The target is a bacterial CoA-binding domain-containing protein.

Target sequence: MGIERYDQLVQEFLGKKRIAIWGMEDAKFDPGQFVAGKLRKQGIEVIAVNPRFSDDPTQRRASSLTKIEPPVEAVLVYVDRPQTMEAVDDCVAAKIPMVWLHDALSPGAAIPAAIDRLRSAGCTVIPGLCPMFYLRPVDPGHFCLKWILRLAGKEKRTRQITR

Starting minibinder sequence: DLDLIFRLLMRFMSAFANYDDVYEIDDDEYDGLQRRLRRRIRNSRFSRRFDRRFRRYSRRRGRRRAKYFLVVINIV

Predicted complex (target, then binder):
Amino acid sequence: MGIERYDQLVQEFLGKKRIAIWGMEDAKFDPGQFVAGKLRKQGIEVIAVNPRFSDDPTQRRASSLTKIEPPVEAVLVYVDRPQTMEAVDDCVAAKIPMVWLHDALSPGAAIPAAIDRLRSAGCTVIPGLCPMFYLRPVDPGHFCLKWILRLAGKEKRTRQITR
Amino acid sequence: DLDLIFRLLMRFMSAFANYDDVYEIDDDEYDGLQRRLRRRIRNSRFSRRFDRRFRRYSRRRGRRRAKYFLVVINIV
Repeated sequence: MGIERYDQLVQEFLGKKRIAIWGMEDAKFDPGQFVAGKLRKQGIEVIAVNPRFSDDPTQRRASSLTKIEPPVEAVLVYVDRPQTMEAVDDCVAAKIPMVWLHDALSPGAAIPAAIDRLRSAGCTVIPGLCPMFYLRPVDPGHFCLKWILRLAGKEKRTRQITR
Repeated sequence: DLDLIFRLLMRFMSAFANYDDVYEIDDDEYDGLQRRLRRRIRNSRFSRRFDRRFRRYSRRRGRRRAKYFLVVINIV
């Protein structure tokens, strides 16, 4: 039995050296900062992208993926569902080769329109769930939640739509 | 759906003796994450039941575990 395609893509994403999180906020209580923090602890450079940001390479922030030099190797789309296609359009414009569409408990970015647009542009897509479920060591809260979502069928549905 | 998931998560997290990845957040961050979560669930029947369950969880397990729960839930 080989390693499933979803797991291969997750490991490929987590092996990147330089990524962006699209949808980081300027708020003190931005949950994306915890995701960025854990990725950085793994040695991954993380650039925060939000259309409302001033471009600031010294603070690893940009208003668009197209303004990041050198380009990032992959993107985590970390937005509420209504903002998904804006993030996807930026990924396509920047010719991002790999995109993780965050979609776990809350309605997230792994919608058919986003997946289809990215795949049509030649992008490899991770169509749901969350890096916190796979970044070792997985903390007890995300460990338990991963198993709860597995029992609820979210993981199976995500794996089924992975190419 | 969310009510069951939150109940299960609170129950399972109560079984762990320690948290190696404890997120340290101050009271402003705690309040902000709580407001963010309430906006996220405002259109569900769960919102009033969540307030009761979270207050009970916070009282029984302490403020550090309540903060940790809020971080975990807000990330996903």

Binding has not been measured; all structures and outcomes here are computed predictions.

The first mutant carries I73V and N74R in helix 4 of the binder, where I73 grazes target L105 and N74 rests on target P31. In this mutant, the binder's predicted hold on the target is far weaker, and the starting sequence remains the working design. No reliable bound structure emerges, so contacts cannot show which edit is responsible.

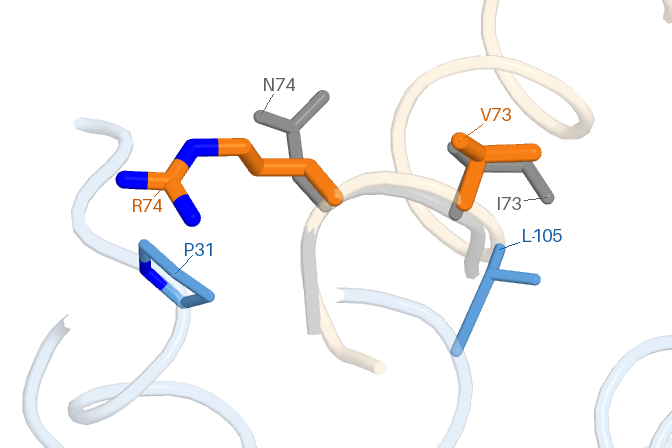
I73V and N74R near target P31 and L105, with old side chains gray, new ones orange and target residues blue. In every panel, a dashed line is a polar contact in that particular model; the text goes by what most predictions agree on, which may be fewer bonds.

The next mutant combines F16M, D26L and I75E. Binder F16 touches target P140 and C144, D26 pairs with target K28, and I75 sits against target F34, M132 and H142 while its backbone hydrogen-bonds to target Y78 and H102. Carrying these edits, the binder forms a predicted interaction far weaker than the working design's. Its placement is uncertain, but burying a carboxylate in the largely nonpolar site around position 75 is plausibly costly.

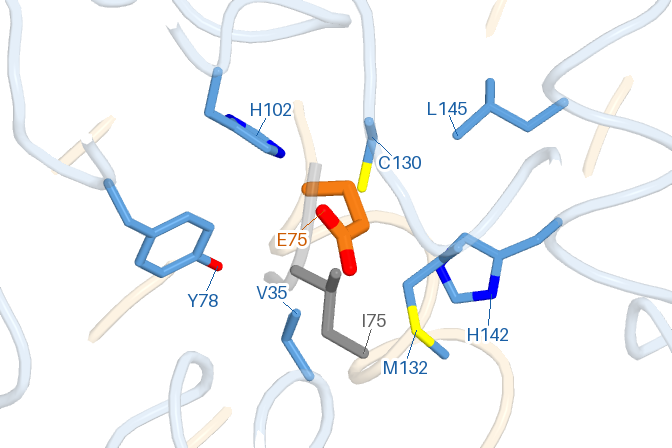
I75E, laid onto the earlier design's pose, among target residues including Y78, H102, M132 and H142.

I5P, E29I and L33E replace residues that touch target L105 and I148, target K28, and target F29, respectively. Introduced together, they are a large setback for predicted binding. The complex cannot be modelled with confidence. Proline may disrupt helix 1, and glutamate may be a poor partner for an aromatic ring.

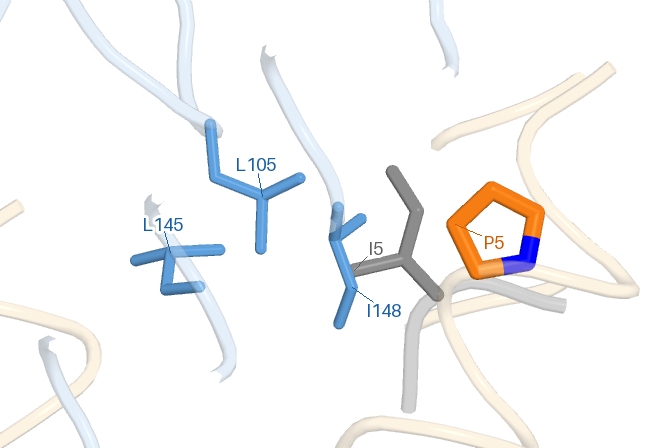
I5P beside target L105, L145 and I148.

I75T and V76A shrink the binder's last two residues. I75 contacts target F34, M132 and H142, and V76 contacts target A104, L105, F133 and L145. Benchmarked against the working design, this mutant ranks higher for predicted binding, and both edits are kept. T75 retains the backbone hydrogen bonds, lies against target P31 and F34, and adds a hydrogen bond to target H142. A76 still touches target F133 and bonds to the backbone of target L105. Elsewhere, binder R36 gains a salt bridge to target E25. A smaller terminus with a hydroxyl for the histidine probably fits more comfortably.

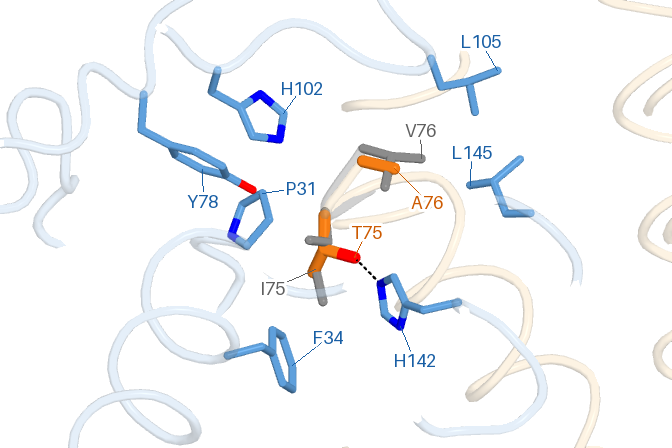
I75T and V76A among target residues including F34, Y78, H102, L105 and H142.

I25V shortens a loop residue lying on target F34, and S44R alters a helix 3 position without a lasting target contact. Against the working design, predicted binding is a tie, and neither edit is adopted. V25 still reaches target F34 and R44 stays off the interface, suggesting that the lost methyl group is dispensable.

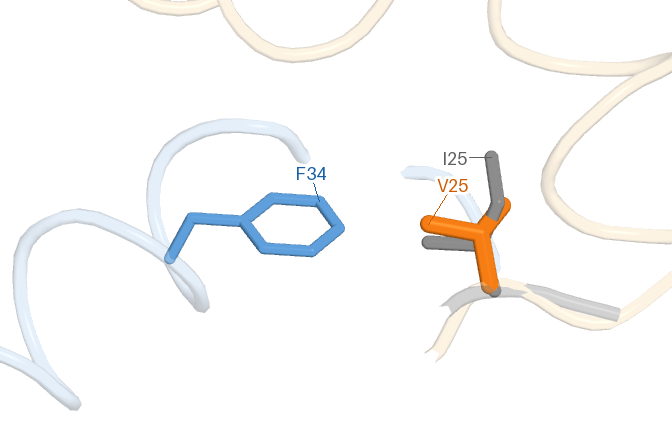
I25V beside target F34.

D21L and D26T remove two loop aspartates, of which only D26 has a steady partner, target K28. The computed verdict is a large loss, with no dependable binding geometry. Both mutants lacking D26 fare badly, hinting that its salt bridge or its effect on loop shape matters, although neither changes it alone.

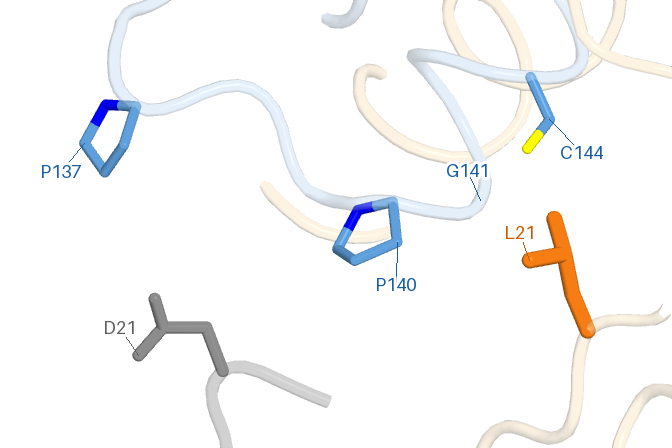
D21L, laid onto the earlier design's pose, with target P137, P140, G141 and C144.

Y23N, E29Q and R35N come next. Binder Y23 spans target F34, M132, D139 and H142 and hydrogen-bonds to the aspartate; E29 touches target K28, and R35 brushes target F29. This mutant's predicted hold on the target is weaker. Q29 bonds to the backbone of target K28, but N23 and N35 make no stable contacts, and helix 1 loses some packing. Asparagine is probably too short to cover the tyrosine's patch.

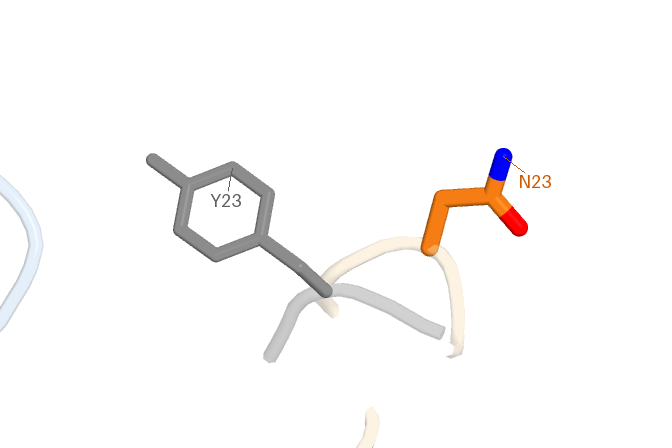
Y23N, with the old binder laid onto the new pose and no target residue near enough to draw.

D21P changes a loop residue with no steady partner, while I25V again trims the side chain on target F34. Carrying both, the binder forms a stronger predicted interaction and becomes the working design. V25 keeps its contact and P21 makes none, while binder A76 gains packing against target L105. The contacts do not readily explain the gain. Since I25V earlier appeared in a tie, loop stiffening by proline is a reasonable but unproven inference.

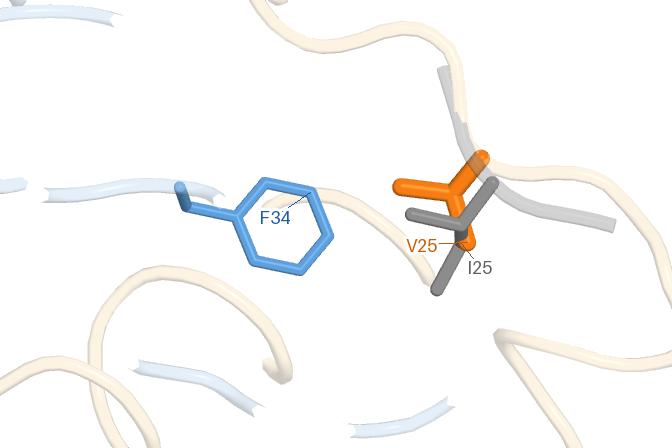
I25V next to target F34.

G32A adds a methyl group where helix 2 skims target F29, and S58R changes a helix 3 residue outside the interface. Introduced into this binder, the pair is a setback for predicted binding. A32 settles against target F29 and R58 finds no partner, while binder R36 loses target E25 and A76 loses target F133. These indirect losses may outweigh the added packing.

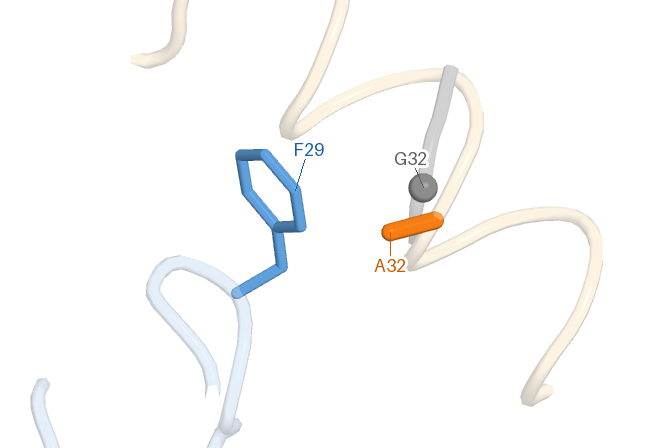
G32A beside target F29.

G32A returns with D20N and D28E. Binder D20 has no steady contact, D28 forms a salt bridge with target K28, and G32 lies just within reach of target F29. Compared with the working design, the mutant ranks lower for predicted binding. E28 preserves the salt bridge and A32 meets target F29, but binder D26 loses its own bridge to target K28. The longer glutamate may disturb how the acids share that lysine.

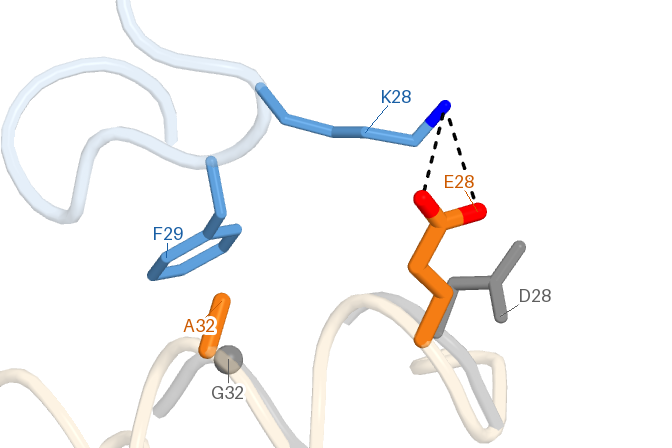
D28E and G32A with target K28 and F29.

I5V shortens a residue resting on target L105 and I148. Alongside it, R35H replaces an arginine grazing target F29, and R36H one that engages target E25 and P31. In predicted binding, the advantage goes to the working design. V5 keeps both partners, H35 has none, and H36 retains target P31 without the salt bridge. Lost charge pairing and reduced hydrophobic bulk could both contribute.

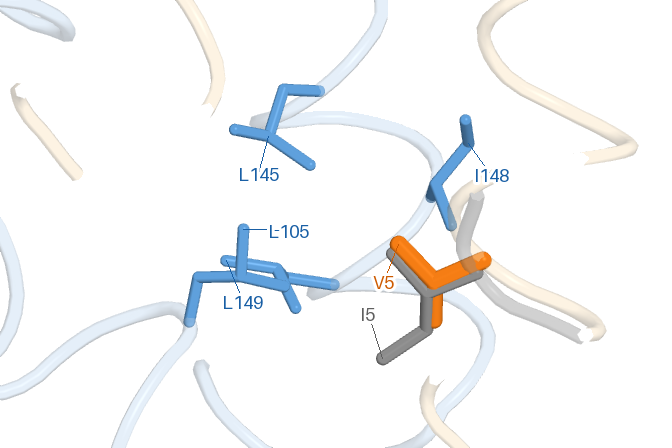
I5V among target L105, L145, I148 and L149.

F12I, R36K and Y68H affect three helices. F12 contacts target C144 and I148, R36 contacts target E25 and P31, and Y68 hydrogen-bonds to target D139 and the backbone of target G141. The predicted verdict is a loss. I12 and K36 keep their partners, but H68 holds only target D139, and binder L8 slips off target I148. Histidine may lack the reach to span both of the tyrosine's partners.

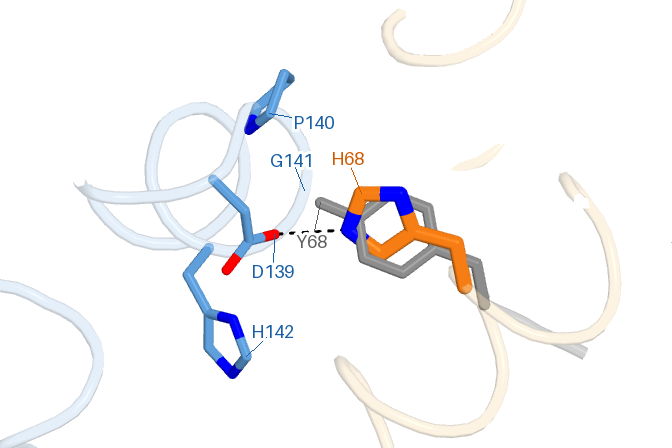
Y68H beside target D139, P140, G141 and H142.

Y68F removes the hydroxyl from the ring at target D139 and G141, and T75Y enlarges the residue bonded to target H142. In this mutant, the binder's modelled hold is far weaker. No trustworthy pose results; crowding at position 75 and lost hydrogen bonds at position 68 are both plausible causes.

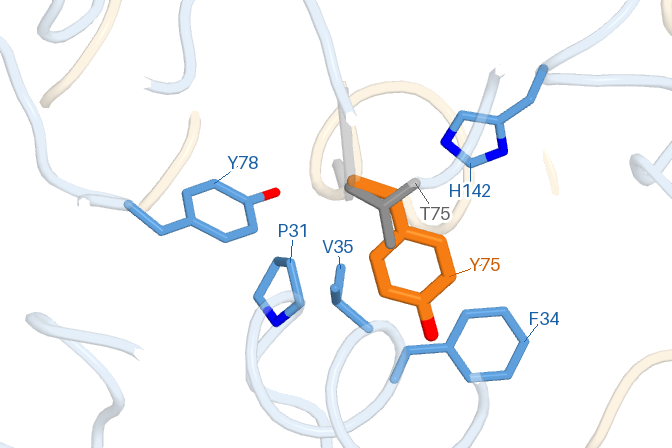
T75Y among target P31, F34, V35, Y78 and H142.

In helix 2, D28Y replaces a salt-bridge partner of target K28, and L33V shortens a residue lightly touching target F29 and P31. Carrying these edits, the binder forms a weaker predicted interaction than the working design. Y28 lies on target F29 and F34, and V33 on target F29. However, binder Y23 and V25 lose target F34, and D26 loses target K28, so the new ring may displace the neighbouring loop.

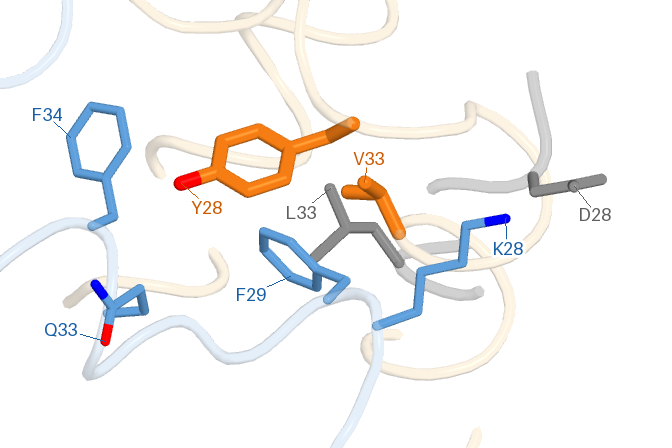
D28Y and L33V with target K28, F29, Q33 and F34, the old binder laid onto the new pose.

F12L, N18L and G32A follow. Binder F12 sits on target C144 and I148, N18 has no lasting contact, and G32 skims target F29. Introduced together, the edits are an improvement for predicted binding, and all enter the working design. L12 keeps both partners, L18 reaches target P140, and A32 rests on target F29. Binder Y23 regains a hydrogen bond to target D139, although Y19 leaves target P140 and D28 loses its salt bridge. Better nonpolar fit is a likely reason, but no single edit can be credited, and G32A also occurs in two poorer mutants.

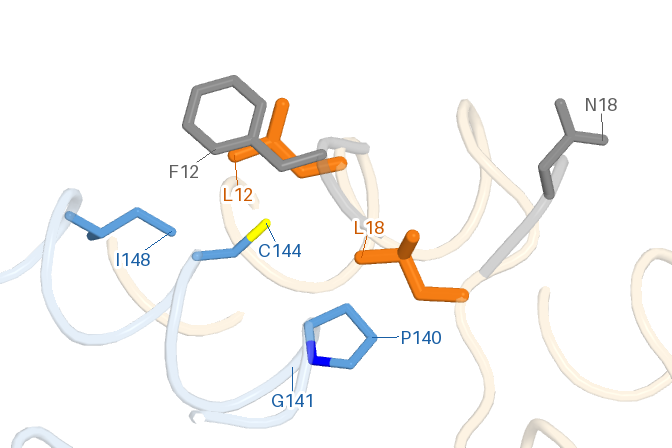
F12L and N18L with target P140, G141, C144 and I148.

L2I alters a helix 1 contact with target L105, and T75F replaces the threonine at target P31, F34 and H142. Benchmarked against the working design, the mutant ranks far lower for predicted binding. I2 keeps its partner. F75 adds contacts with target V35 and M132 but loses the hydrogen bond to target H142, while binder V25 leaves target F34. As with tyrosine, the ring may be too bulky for this site.

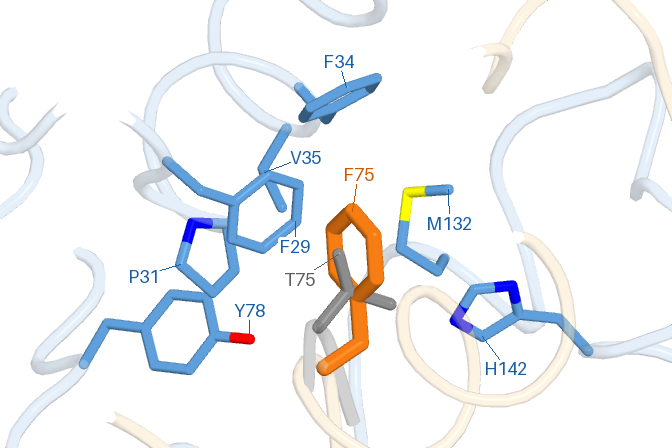
T75F among target residues including P31, F34, V35, M132 and H142.

Y23H changes the loop residue covering target F34, M132 and D139, and N74F changes the helix 4 residue on target P31. The predicted advantage lies with the working design. H23 keeps the packing but loses the hydrogen bond to target D139, which now lies close to the like charge of binder D20. F74 moves to target F29, and binder A32 loses that contact. Poorer polar pairing and competition for the ring may both matter.

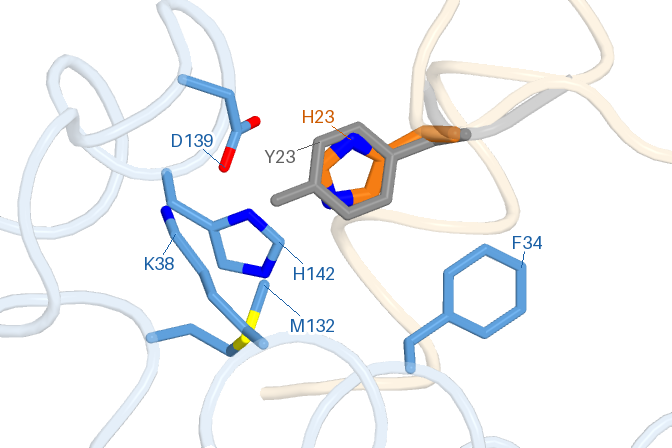
Y23H with target F34, K38, M132, D139 and H142.

R40D reverses the charge of a helix 2 residue hydrogen-bonded to target S106, and A76L enlarges the terminus at target L105 and F133. The computed verdict is a large loss. D40 makes no steady contact, whereas L76 additionally reaches target A104, C130, H142 and L145. Helix 2 contacts also rearrange. The missing arginine, an overfilled terminal site or both may be responsible.

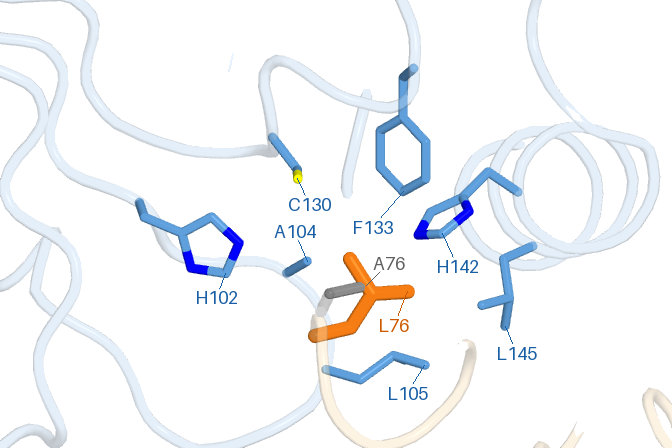
A76L among target residues including A104, L105, C130, F133 and L145.

V22E puts an acid at a loop position grazing target F34 and K41, and S44R again alters a residue outside the interface. The binder's predicted hold is essentially unchanged, so the working design stands. E22 forms a salt bridge with target K41, and R44 has no partner. Solvent exposure may limit the bridge's value, or packing lost at binder A32 and A76 may offset it.

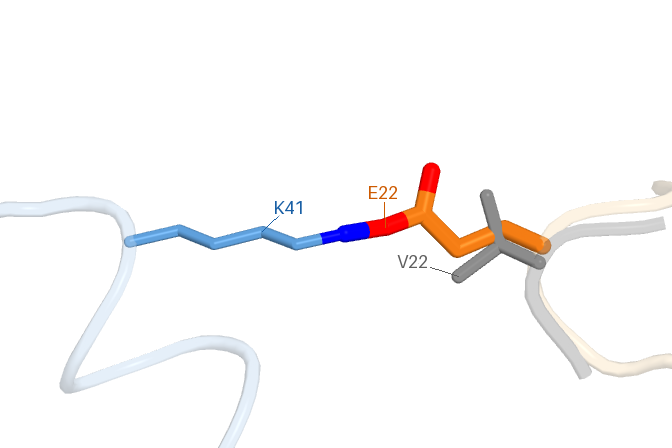
V22E beside target K41.

The best design overall carries F12L, N18L, D21P, I25V, G32A, I75T and V76A. Its predicted binding is far better than that of the starting binder, and its interface is modelled with confidence.

Final sequence: DLDLIFRLLMRLMSAFALYDPVYEVDDDEYDALQRRLRRRIRNSRFSRRFDRRFRRYSRRRGRRRAKYFLVVINTA

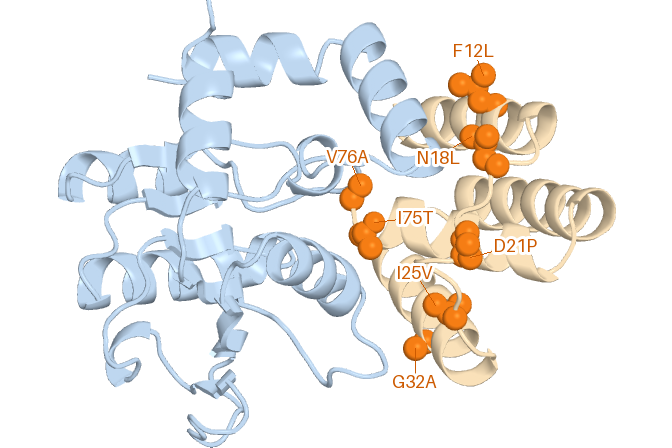
The whole final complex, with the target pale blue, the binder pale orange and side chains that differ from the start as orange spheres.

For this target, the predictions favor a compact binder C-terminus: threonine at 75, hydrogen-bonded to target H142, and alanine at 76, with their backbones bonded to target Y78, H102 and L105. They favor a nonpolar face on helix 1, at positions 2, 5, 6, 8, 9, 12 and 13, against target L105 and the target helix from G141 to I148. Leucine at 18 extends this face to target P140, while valine at 25 and alanine at 32 meet target F34 and F29, and proline appears to suit loop position 21. The preferred polar anchors are tyrosines at 23 and 68, both bonded to target D139, and arginine at 40, bonded to target S106.

Because every mutant combines edits, advice on single positions is inferred. The predictions argue against aromatic or acidic residues at 75, leucine at 76 together with an acid at 40, proline within helix 1, and replacing either anchoring tyrosine or the binder's aspartates at 26 and 28. They favor side chains that fit while preserving these anchors over larger ones that merely touch more of the target.